Side chains at a nanobody interface with a bacterial dehydratase

Our target was 4a-hydroxytetrahydrobiopterin dehydratase from Alphaproteobacteria: MTQATECVPCSEGTGVLDQARIEEGLESLPGWEQRDNTIFKRYAFKGFAKATQMANLVAWHSDKMGHHADISFGWGYCEVVYTSHEAGGLTENDFLCAIRLEALLD

The binder, a 117-residue nanobody, began this ranked series of variants as: QLQLVESGGGLVQAGGSLRLSCTASGSTYSMGWFRQGPGKEREFVASIRWLSGPTYYVDSVKGRFTISRDNAKNTLYLQMNSLKSEDTAVYYCAAIDLRPYDNEMHWGKGTRVTVSS

Co-folded model of the target and the binder:
Amino acid sequence: MTQATECVPCSEGTGVLDQARIEEGLESLPGWEQRDNTIFKRYAFKGFAKATQMANLVAWHSDKMGHHADISFGWGYCEVVYTSHEAGGLTENDFLCAIRLEALLD
Amino acid sequence: QLQLVESGGGLVQAGGSLRLSCTASGSTYSMGWFRQGPGKEREFVASIRWLSGPTYYVDSVKGRFTISRDNAKNTLYLQMNSLKSEDTAVYYCAAIDLRPYDNEMHWGKGTRVTVSS
């Protein structure tokens, strides 16, 4: 049995965050914004190739974390969106995935 | 490597109180306290999620122990009240690192708590 101190998959051991906790998480995530029950960031790039590379990085990151972003990209941009569909809203795992993604980019 | 340093252990009389602290060398996700009594296996005591969120306690300490954290100071606390002799143990701080893909628990070296009658 997994204890609460283990890293849990996004669908286990976490509940939907209230607004105060969402704001707390966003304080640690410059450039990320809330949109309804999601958090997102739009990354800007020169050209299409770099946007595609970012999308692939986020896909890899999503698999490693066991929690998957919705990713869209086009010429000059890649948008990354997190939410916890099974929970019906934002959970702590959405913020963990976003924070760890930012750490990869530093 | 994430490092955790506990403090605050000591000798205390039954019914007394003690506050443990654990300072992390970096940002942490989940943090918690475990303890190992004489001749016993290590057991879970309490944990707290990253976003001032849910706390969890083993039944034997509910109502007596309070876990909290100060993310600005990378510090975890355990307020222990109404201490009993069965609370005698080495208390270990544990944490999951916020850095990518380090999902293993990191452990401190422990702080000894002795509750005398």

The site was largely helical. Binder Y29, R49, W50 and L51 gathered around target E92 and its hydrophobic neighbours F95, L96 and I99, while the binder loop from D97 to N103 held target R100. Numbering runs sequentially along each chain, without an antibody scheme. All the structures and binding effects came from computational prediction, and none from a laboratory measurement. Each step mutated the best design so far, which we will call the parent.

We began with R49F and M105Y together, which, on this prediction, would make binding weaker. Binder R49 had formed a salt bridge with target E92, and M105 had grazed target E6. The variant could not be placed reliably on the target. Losing the charge pair was a plausible cause, though this step did not separate the mutations.

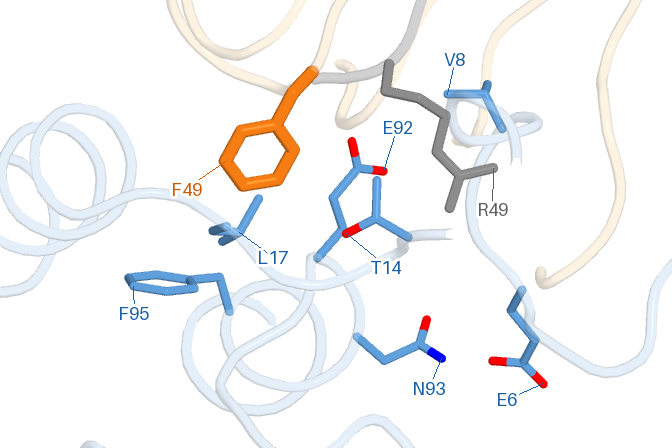
R49F, with the old side chain gray, the new one orange and target residues, including E92, N93 and F95, blue. In every panel, a dashed line is a polar contact in that particular model; a bond that most other predictions lack is treated as absent in the text.

Y29D left the nanobody a weaker predicted binder. The tyrosine had rested against target E92 and L96, and the variant had no dependable pose. An aspartate probably offered too little surface and brought a negative charge close to that glutamate.

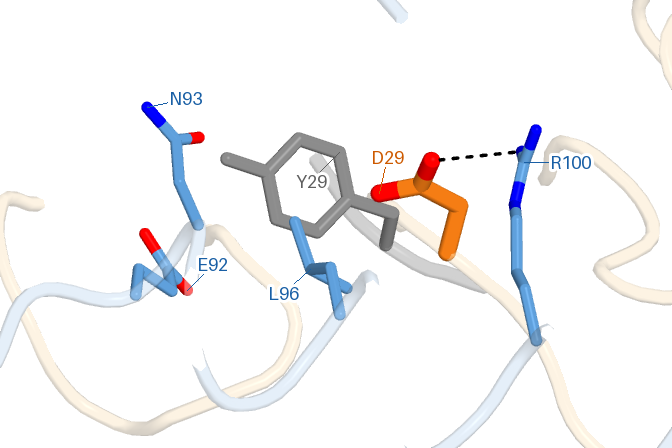
Y29D beside target E92, N93, L96 and R100.

The R99Q variant, set against the parent, was modelled as a weaker binder. Binder R99 had made a backbone hydrogen bond to target R100, which glutamine could in principle also make. With no trustworthy pose for the variant, the contacts did not explain the result.

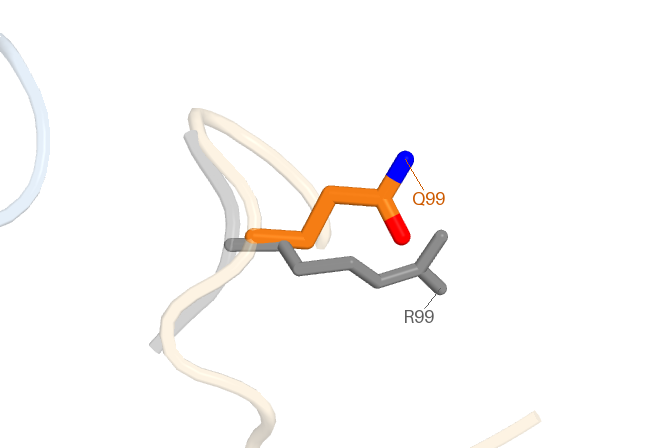
R99Q, with no target residue near enough to be drawn.

The computed consequence of L51E was weakened binding. The leucine had lain against target E24, G25, E92 and F95, with a backbone hydrogen bond to E92. The variant's placement was uncertain, but a carboxylate between two target glutamates would likely be repelled.

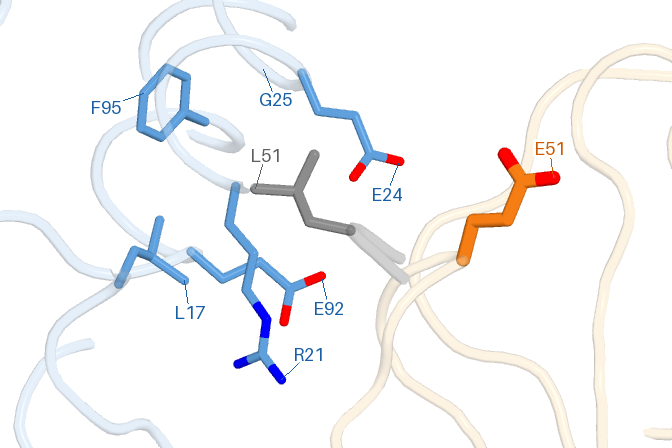
L51E laid onto the parent's pose, among target E24, G25, E92 and F95.

By the next prediction, S52G would make binding about the same. Serine and glycine each only brushed target R21, so there was apparently little to lose. Binder L51 picked up contact with target L17, but the starting design remained the parent.

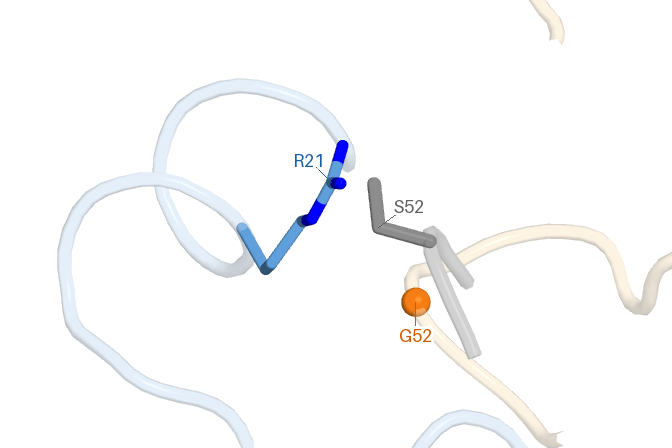
S52G near target R21, with the parent laid onto the new pose.

M105Y alone left the nanobody a stronger predicted binder, and became the new parent. Methionine had skimmed target E6, and tyrosine made no consistent target contact, so the benefit may have been indirect: binder L51 gained packing on target L17, and binder P54 on target G13. This also pointed to R49F as the likely liability in the first step.

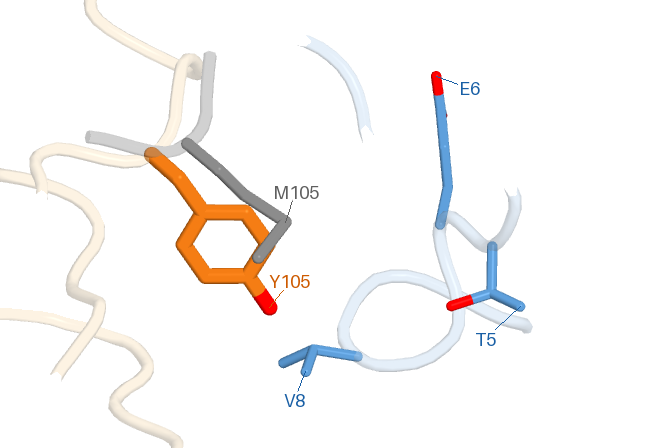
M105Y with target T5, E6 and V8.

The variant with L51I and Y56L, set against this parent, was predicted to bind more weakly. Isoleucine kept contact with target E24 and E92 but lost L17, G25 and the backbone bond to E92. Binder Y56 had hydrogen-bonded to the backbone of target G13, whereas leucine found no lasting partner. Binder R49 and P54 also lost their contacts with target E12 and G13, respectively. Either mutation could have been responsible.

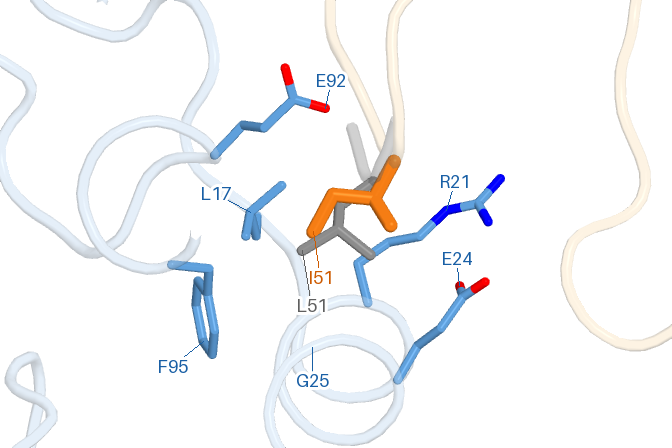
L51I among target L17, E24, G25, E92 and F95.

The modelled consequence of P100I with Y101L was strengthened binding, and both were carried forward. Proline had scarcely reached target R100, while isoleucine made a backbone hydrogen bond to it. At binder position 101, leucine gave up tyrosine's hydrogen bond to target H61 and some packing, kept target W60 and M65, and added R100. The pose shifted, with binder Y29 now hydrogen-bonding to target E92, binder R99 meeting target A103 and binder Y105 meeting target E6, although binder P54 left target G13. Perhaps the loop settled more comfortably, but the credit belonged to the pair.

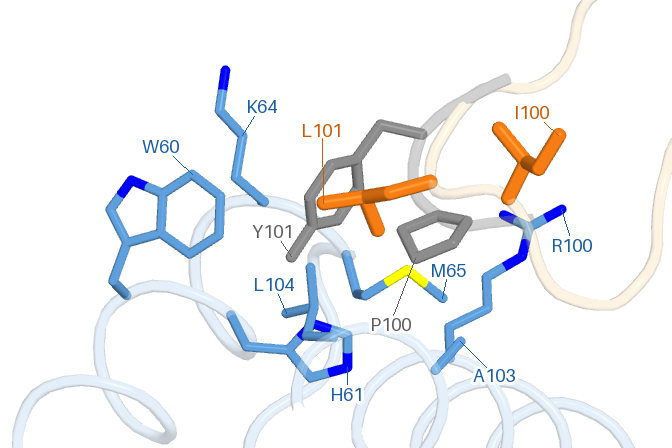
P100I and Y101L with target W60, H61, M65, R100 and L104.

On the next prediction, N103W would make binding far weaker. Asparagine had hydrogen-bonded to target R100, and no convincing pose emerged with tryptophan. A small amide can accept a hydrogen bond from arginine, a role the bulky indole probably could not fill.

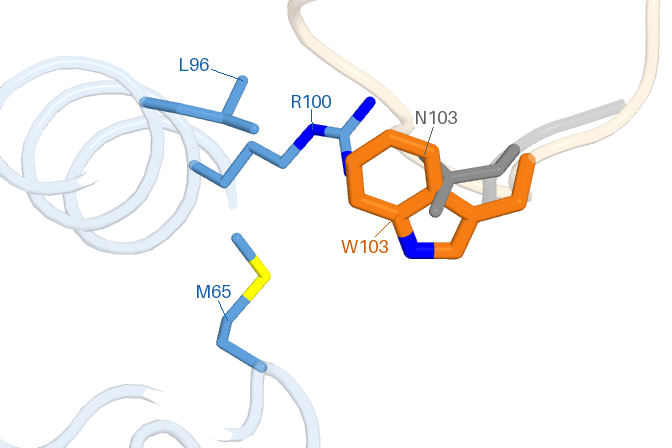
N103W laid onto the parent's pose, near target M65, L96 and R100.

L98Y left the nanobody a weaker binder in the model. Leucine had touched target I99 and made a backbone bond to target R100; tyrosine instead lay against target E6, L96 and R100. The binder moved, gaining some packing through Y29 and W50 but losing the bonds from its Y29 to target E92 and its D97 to target R100. The larger ring seemed to displace useful polar contacts.

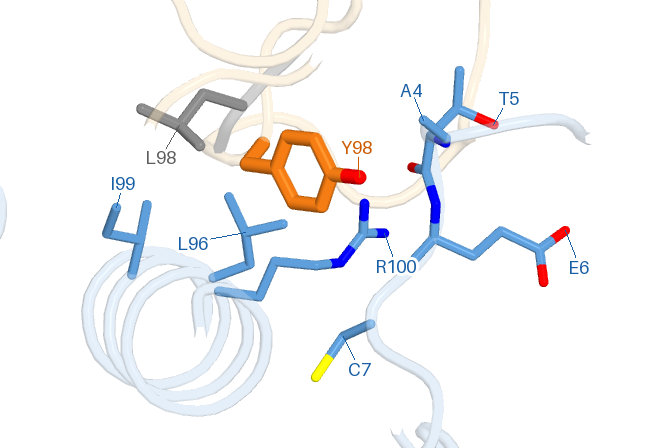
L98Y with target E6, L96, I99 and R100.

The variant carrying Y29L and N103F, compared with the parent, was a far weaker predicted binder. It could not be positioned with confidence. Neither new side chain could supply the old hydrogen bonds, from binder Y29 to target E92 and from binder N103 to target R100, so both may have contributed.

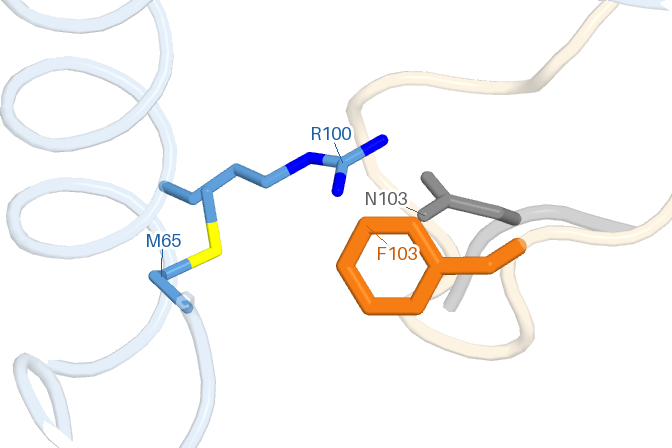
N103F laid onto the parent's pose, beside target M65 and R100.

The expected consequence of W50R with R99K was greatly weakened binding. Arginine at binder position 50 retained the backbone bond to target E92 but lost tryptophan's packing across E92, F95 and I99. Lysine still touched target A103, without the salt bridge that R99 had by now formed with target D106. Binder Y29 also lost its bond to target E92. Uncovering the hydrophobic patch looked costly, though its share could not be isolated.

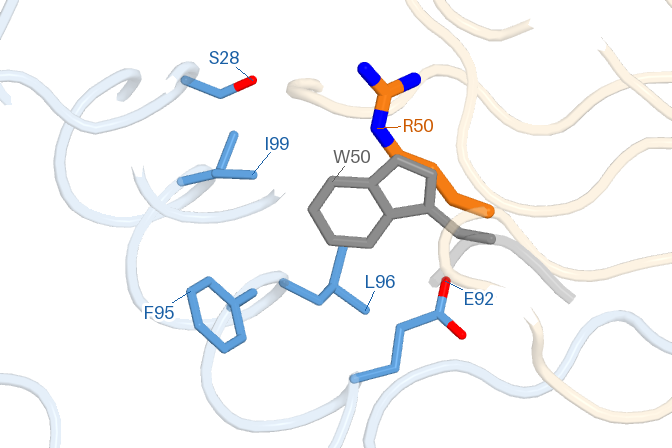
W50R with target E92, F95, L96 and I99.

Y29F with R99D, on this prediction, would make binding far weaker. There was no reliable pose to inspect. Phenylalanine lacked the hydroxyl for bonding to target E92, and aspartate reversed the charge that had paired with target D106; either might have mattered.

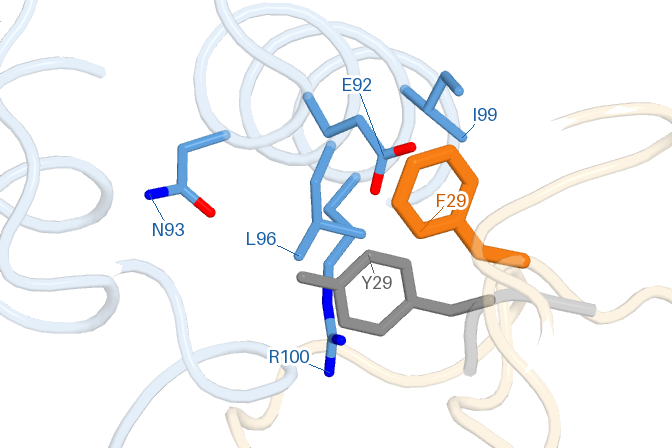
Y29F beside target E92, N93, L96 and I99.

S30V left the nanobody a stronger predicted binder, and was kept. Serine had only grazed target C7, whereas valine packed against it, although binder Y105 lost contact with target E6. A small hydrophobic side chain plausibly suited this loop cysteine better than a hydroxyl did.

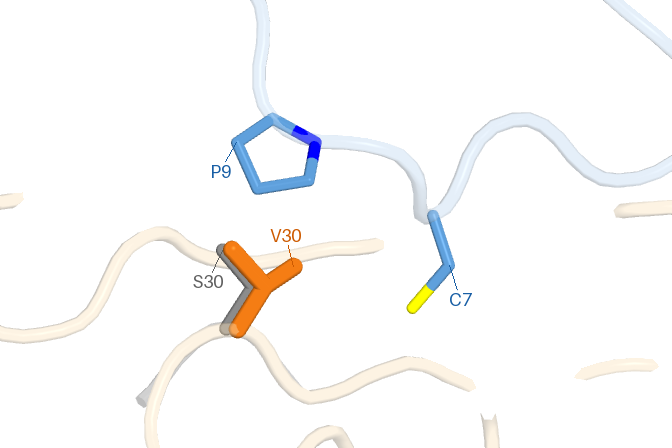
S30V near target C7 and P9.

The N103Y variant, set against the updated parent, was computed to bind far more weakly. The hydrogen bond to target R100 gave way to glancing contacts with target C10, M65, L96 and R100, and binder S52 lost a hydrogen bond to target E92. Again, an aromatic ring appeared a poor substitute for the amide.

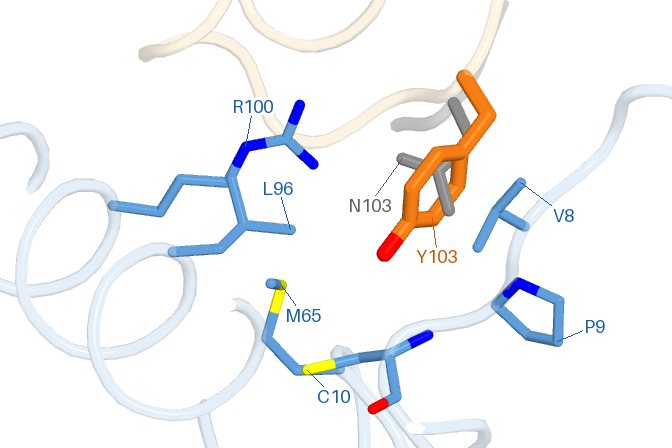
N103Y among target C10, M65, L96 and R100.

The predicted consequence of L51K was roughly preserved binding, and the parent stayed. Of leucine's contacts with target L17, E24, G25, E92 and F95, lysine kept only E24, adding a hydrogen bond to target S28. In the shifted pose, binder S52 lost its bonds to target E92, while binder R49 and W50 gained bonds to target C10 and R21, respectively. This acidic neighbourhood seemed to tolerate a positive charge better than a negative one.

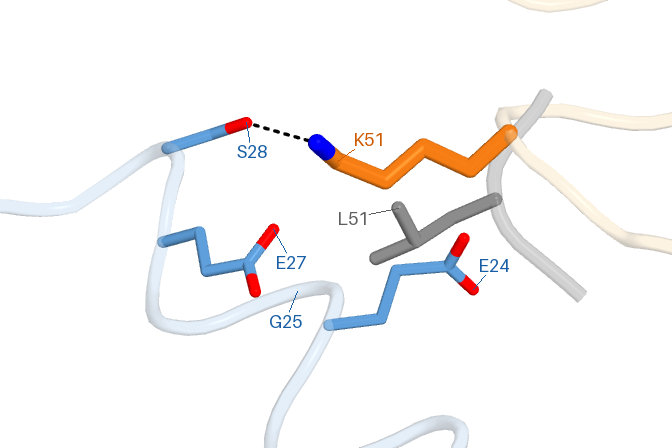
L51K near target E24, G25, E27 and S28, with the parent laid onto the new pose.

The best design carried S30V, P100I, Y101L and M105Y: QLQLVESGGGLVQAGGSLRLSCTASGSTYVMGWFRQGPGKEREFVASIRWLSGPTYYVDSVKGRFTISRDNAKNTLYLQMNSLKSEDTAVYYCAAIDLRILDNEYHWGKGTRVTVSS

Its predicted binding was far better than that of the starting design, and its interface was modelled with moderate confidence.

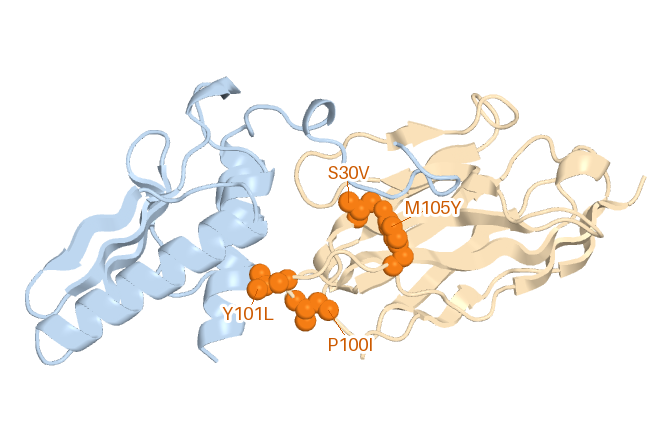
The whole final complex, with the target pale blue, the binder pale orange and the mutated side chains as orange spheres.

So what did this target want? Around target E92, the predictions favored binder Y29 for hydrogen bonding and packing, R49 for a salt bridge, and W50 for covering the adjacent hydrophobic patch, though the evidence for the last two came from paired mutations. Binder position 51 accepted leucine or lysine. Around target R100, they favored the binder loop's backbone bonds, leucine at 98, arginine at 99, the I100 and L101 pair, and especially the small amide of N103. Near target C7, they favored valine at binder position 30 and tyrosine at 105, which in the best design also bonded to that cysteine's backbone. They disfavored acidic side chains at binder positions 29 and 51, and aromatic rings at 98 and, above all, 103.